# Mutating a nanobody against a Rhizopus HMG box protein

The target is an HMG box domain-containing protein from Rhizopus.

Target sequence: MKTSTRSRSDASKIPRPMNSFMIYRLEKQREIVKECPGANHRDISKIIAKWWKEMSEEEKQSYRTKALMARHEHSQR

Starting nanobody, numbered sequentially along the chain: EVQLQASGGGFVQPGGSLRLSCAASGATDNVVITGWFRQAPGKEREFVSAILNFDGDRHYYADSVKGRFTISRDNSKNTVYLQMNSLRAEDTATYYCAWLGRRSGGTLTVYWGQGTQVTVSS

All structures and outcomes here are computed predictions, and none comes from a laboratory measurement.

## G101L

What happens when the binder's Gly101, in CDR3, becomes leucine? Predicted affinity increases greatly, and this variant becomes the reference, the design that later mutations build on and are compared with. Neither residue makes a steady target contact, so contacts do not explain the gain. One possibility is that replacing a flexible glycine helps CDR3 hold a useful shape.

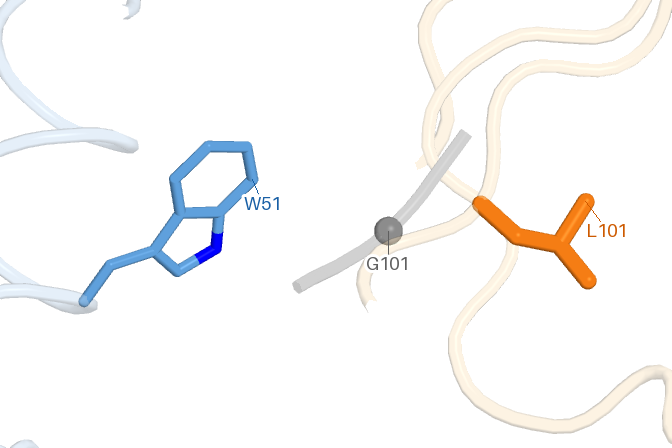
G101L near the target's Trp51, with the old side chain in gray, the new one in orange and the target in blue. Dashes in these pictures mark polar contacts in a single prediction; the text follows the consensus of the predictions, so the two can differ.

## T107K

Does a positive charge in place of CDR3's Thr107 make a difference? T107K is predicted to be harmless but no improvement, so the reference stays. Threonine only grazes the target's Lys28, and lysine does the same. So marginal a contact may leave the like charges room to avoid each other.

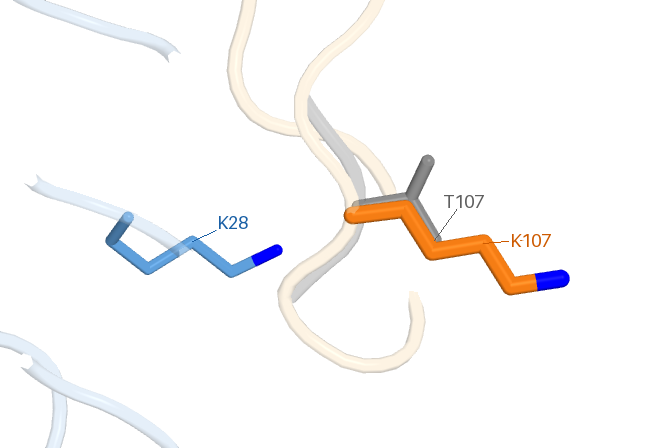
T107K beside the target's Lys28.

## L52K

How does lysine fare in place of Leu52, in CDR2? Predicted affinity decreases sharply, and leucine is kept. Leu52 rests against the target's Ile47, pairing hydrophobic side chains. The variant has no reliable modelled pose, so its contacts cannot be read. A likely cause is the cost of taking a charged group out of water and putting it against a nonpolar surface.

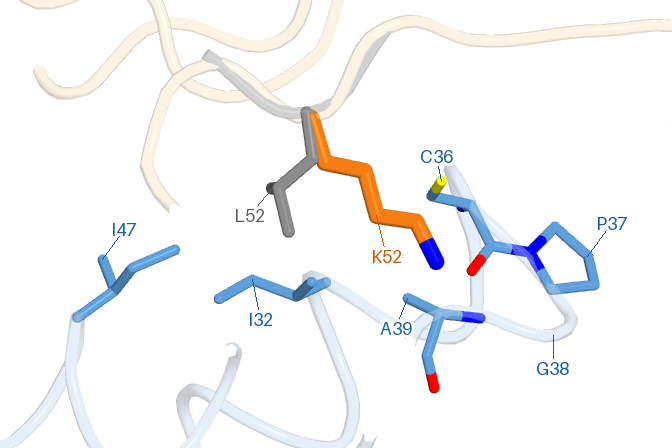
L52K laid onto the reference's pose, with target residues Ile32, Cys36, Pro37, Gly38, Ala39 and Ile47.

## F54T

What if CDR2's Phe54 becomes the smaller threonine? Predicted affinity is about the same, and the reference keeps phenylalanine. The ring lies against the target's Asp43 and Ile47, while threonine reaches only Ile47. Its methyl group may supply enough nonpolar contact there, which suggests that the ring is dispensable.

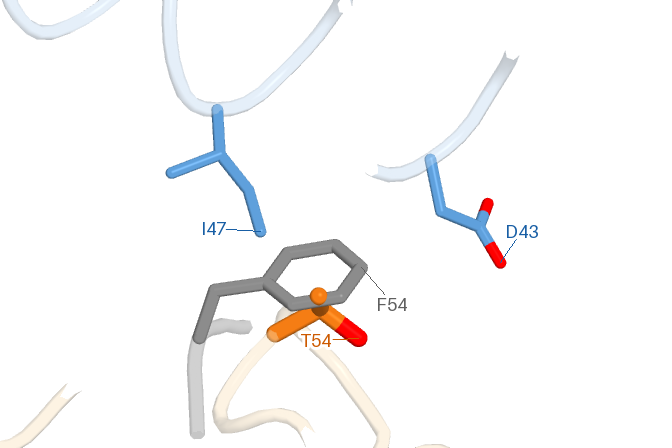
F54T with the target's Asp43 and Ile47.

## L100V

What comes of exchanging Leu100 in CDR3 for valine? The mutation is predicted to be harmful and is dropped. Leucine meets Ile32 and Glu35 on a target helix, but the shorter valine retains only Glu35. Elsewhere, the binder's Leu52 loses its contact with the target's Ile47. Hydrophobicity alone seems insufficient at position 100, where reach probably matters too.

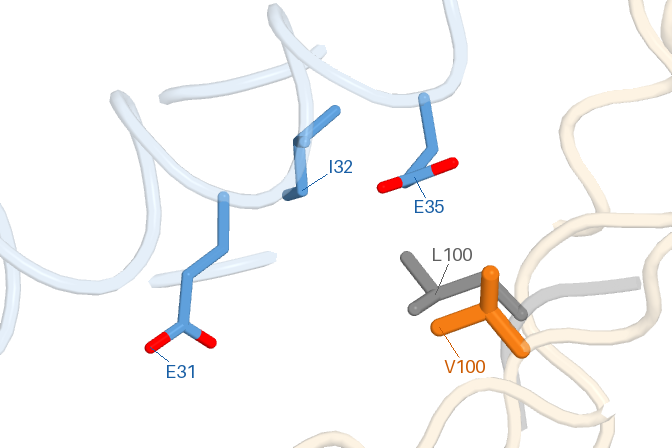
L100V with the target's Glu31, Ile32 and Glu35.

## R102P

How does the design respond to proline at CDR3's Arg102? Predicted affinity falls steeply, so arginine stays. Arg102 lies against the target's Trp51, hydrogen-bonds to that residue's backbone and forms a salt bridge with the target's Glu54. Proline keeps no steady contact with the target. Losing these interactions is the simplest explanation, though proline's rigid backbone could also distort the loop.

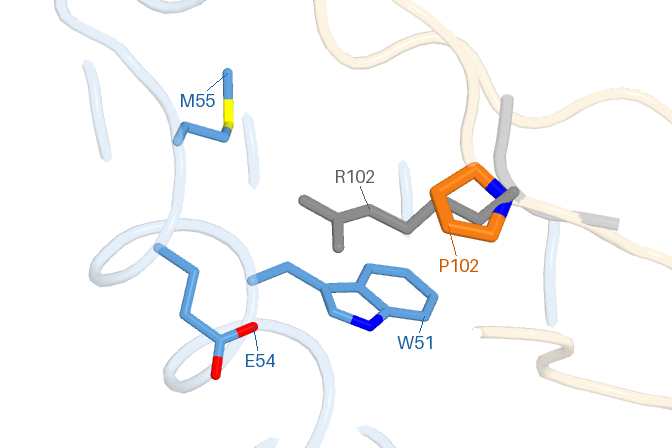
R102P with the target's Trp51, Glu54 and Met55.

## L100M

What does methionine do in place of the binder's Leu100? L100M is predicted to be harmless, with no gain to carry forward. Methionine preserves leucine's contacts with the target's Ile32 and Glu35 and adds Glu31. Taken with the valine variant, this suggests that reaching Ile32 matters, while extending to Glu31 adds little.

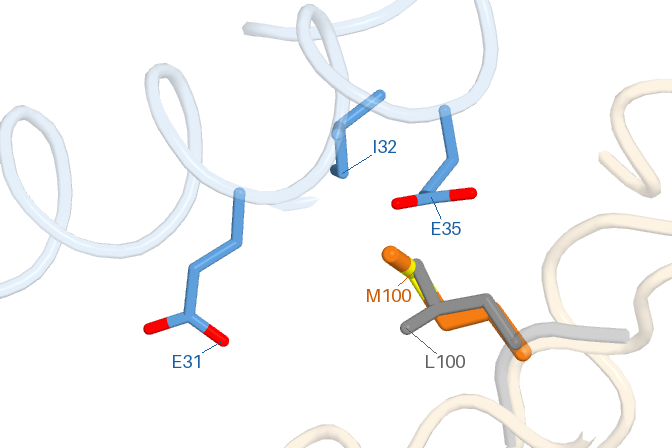
L100M with the target's Glu31, Ile32 and Glu35.

## A50P

What follows when CDR2's Ala50 becomes proline? The mutation is predicted to be very harmful, and alanine remains. Both residues touch the target's Cys36, so the contacts do not account for the loss. Proline is bulkier and lacks a backbone NH, and either feature could disturb this part of the nanobody.

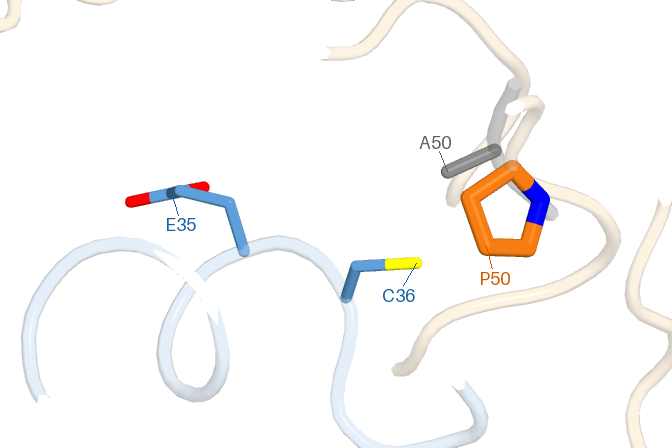
A50P with the target's Glu35 and Cys36.

## R102E

What is the effect of reversing the charge of the binder's Arg102 with glutamate? Predicted affinity decreases greatly, and the reference is unchanged. Glutamate still touches the target's Trp51, but the backbone hydrogen bond and the salt bridge to Glu54 are gone, and the acidic side chains may repel each other. Together with R102P, this points to arginine's polar interactions as the likely source of its value.

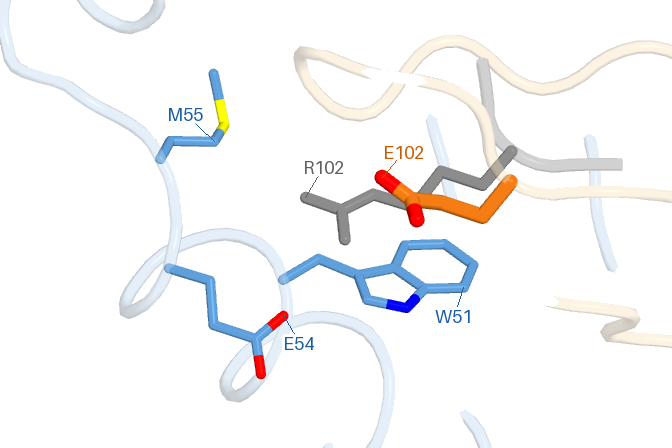
R102E with the target's Trp51, Glu54 and Met55.

## I33V

Does trimming CDR1's Ile33 to valine matter? I33V is predicted to be helpful and joins G101L in the reference. Isoleucine touches the target's Ile32, Glu35 and Cys36. Valine keeps Glu35 and Cys36, and the neighboring binder residue, Val32, now meets Ile32. A backbone hydrogen bond from the binder's Gly106 to the target's Lys28 disappears. The smaller side chain may let CDR1 settle more comfortably against the helix, outweighing that loss.

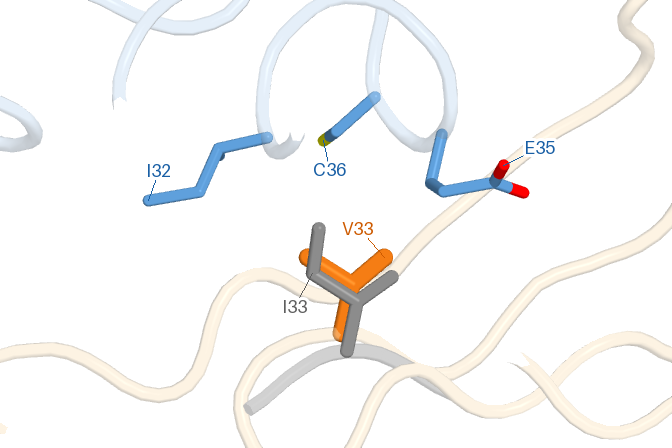
I33V with the target's Ile32, Glu35 and Cys36.

## L108Y

How does tyrosine compare with Leu108 in CDR3? It brings a large decrease in predicted affinity and is discarded. Leucine nestles among the target's Lys28, Glu31 and Trp51, where it can meet the tryptophan ring and the carbon stems of the charged residues. With tyrosine, the binder's placement becomes too uncertain to assign contacts. The larger, rigid ring plausibly does not fit this space.

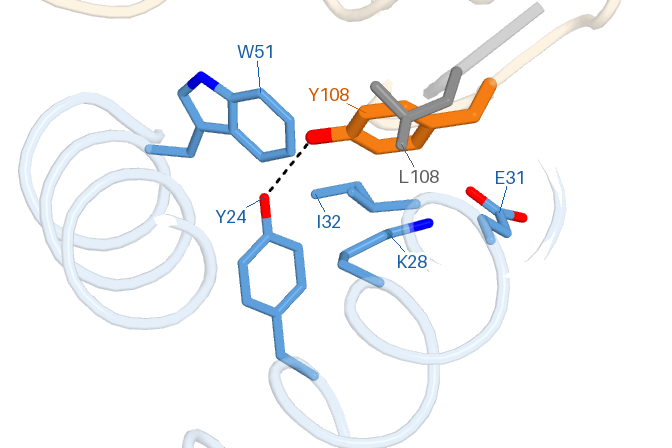
L108Y with the target's Tyr24, Lys28, Glu31, Ile32 and Trp51.

## G105N

What if CDR3's Gly105 becomes asparagine? Predicted affinity holds about level, and glycine stays. The glycine backbone hydrogen-bonds to the target's Glu59, whereas asparagine has no lasting target contact. That bond appears to contribute little, perhaps because water can satisfy the same groups.

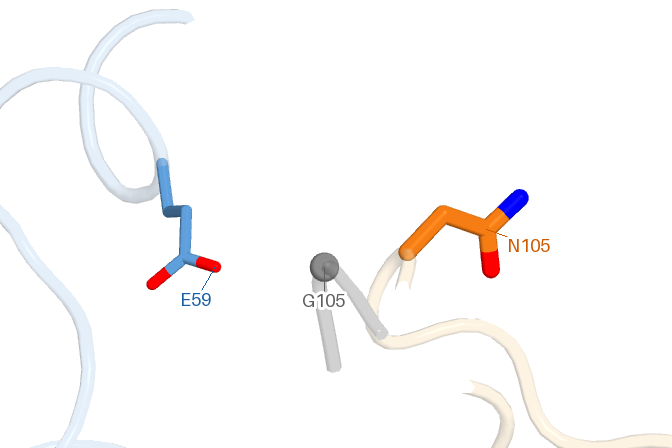
G105N with the target's Glu59.

## L52F

How does phenylalanine fare at the binder's Leu52? The mutation is predicted to be harmless, but it does not displace the reference. The ring keeps leucine's contact with the target's Ile47 and also reaches Asp43 and Ile44. Set beside L52K, this suggests that nonpolar character matters more here than exact size.

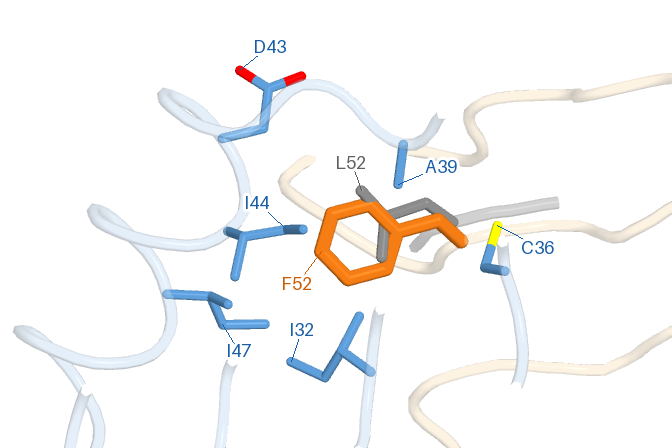
L52F with the target's Ile32, Cys36, Ala39, Asp43, Ile44 and Ile47.

## G106Y

What happens when tyrosine replaces Gly106 in CDR3? Predicted affinity increases, and G106Y enters the reference alongside G101L and I33V. Glycine only brushes the target's Tyr24 and Lys28. Tyrosine lies against the target's Trp51, Glu54, Met55 and Glu59, hydrogen-bonds to Glu54 and makes a backbone hydrogen bond to Tyr24.

A broad ring with a polar tip probably suits this mixture of nonpolar and acidic residues. The binder's Gly105 loses its hydrogen bond to Glu59, which already appears expendable from G105N.

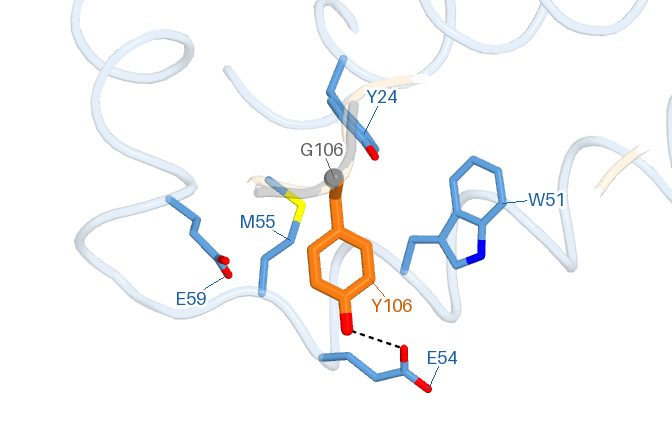
G106Y with the target's Tyr24, Trp51, Glu54, Met55 and Glu59.

## A50I

What does isoleucine do in place of the binder's Ala50? A50I is predicted to be strongly harmful and is not kept. Like alanine, it touches the target's Cys36, but the surrounding contacts shift. The binder's Phe47 gains the target's Gly38, while the binder's Tyr60 leaves Cys36, meets Asn40 and hydrogen-bonds to Asp43. In CDR1, Val32 loses the target's Ile32 and Val33 loses Glu35.

Extra bulk may push CDR1 away from the helix. Limited room at position 50 would also fit the proline result.

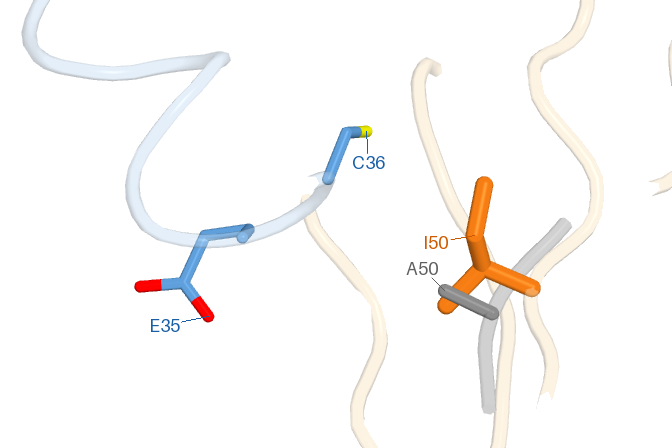
A50I with the target's Glu35 and Cys36.

## V110T

Does swapping CDR3's Val110 for threonine change anything? Predicted affinity is essentially unchanged, so valine stays. These similarly shaped residues both touch the target's Glu35, and threonine also hydrogen-bonds to it. The new bond may merely repay the cost of giving up bonds to water.

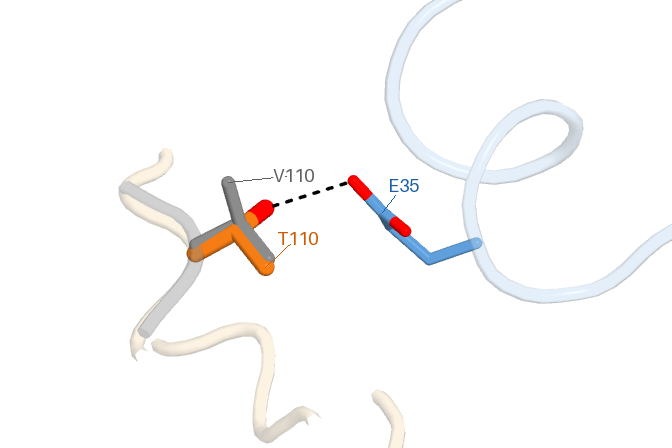
V110T with the target's Glu35.

## I33V, G101L and G106Y together

The best design overall carries I33V, G101L and G106Y. Its predicted affinity is far higher than that of the starting nanobody, and its interface is modelled with confidence.

Final sequence: EVQLQASGGGFVQPGGSLRLSCAASGATDNVVVTGWFRQAPGKEREFVSAILNFDGDRHYYADSVKGRFTISRDNSKNTVYLQMNSLRAEDTATYYCAWLLRRSGYTLTVYWGQGTQVTVSS

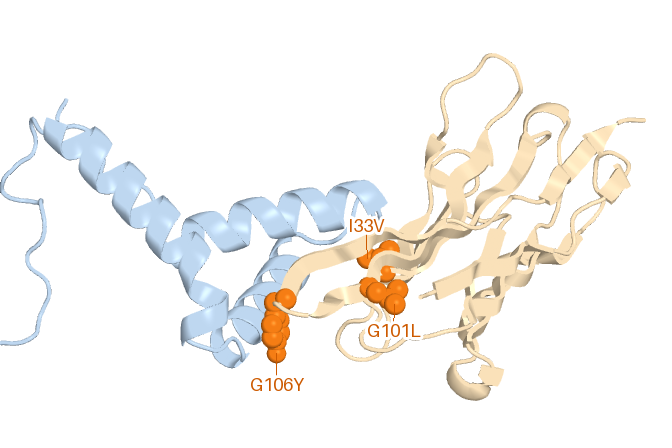
The final complex, with the target in pale blue, the binder in pale orange and the side chains changed by I33V, G101L and G106Y as orange spheres.

## What this target wants from a binder

Around the target's Trp51 and Glu54, the predictions favor side chains that combine surface contact with polar bonds: arginine at binder position 102 and tyrosine at 106. They also strongly favor leucine over glycine at 101, although it has no steady target contact.

Along the target helix from Lys28 to Glu35, and at the adjoining Cys36, they favor nonpolar binder residues of carefully matched size: valine at 33, alanine at 50, leucine at 108, and leucine or methionine at 100. Against the target's Ile47, binder position 52 does about equally well with leucine or phenylalanine. The binder's Arg58 forms a salt bridge with the target's Asp43, and its Phe47 and Tyr60 meet the target loop from Cys36 to Asn40, but no variant tests their importance.

The predictions argue against lysine at binder position 52, proline or glutamate at 102, proline or isoleucine at 50, tyrosine at 108 and valine at 100. Positions 54, 105, 107 and 110 tolerate the mutations tried. Added contacts alone, as in L100M, L52F and V110T, do not ensure higher predicted affinity.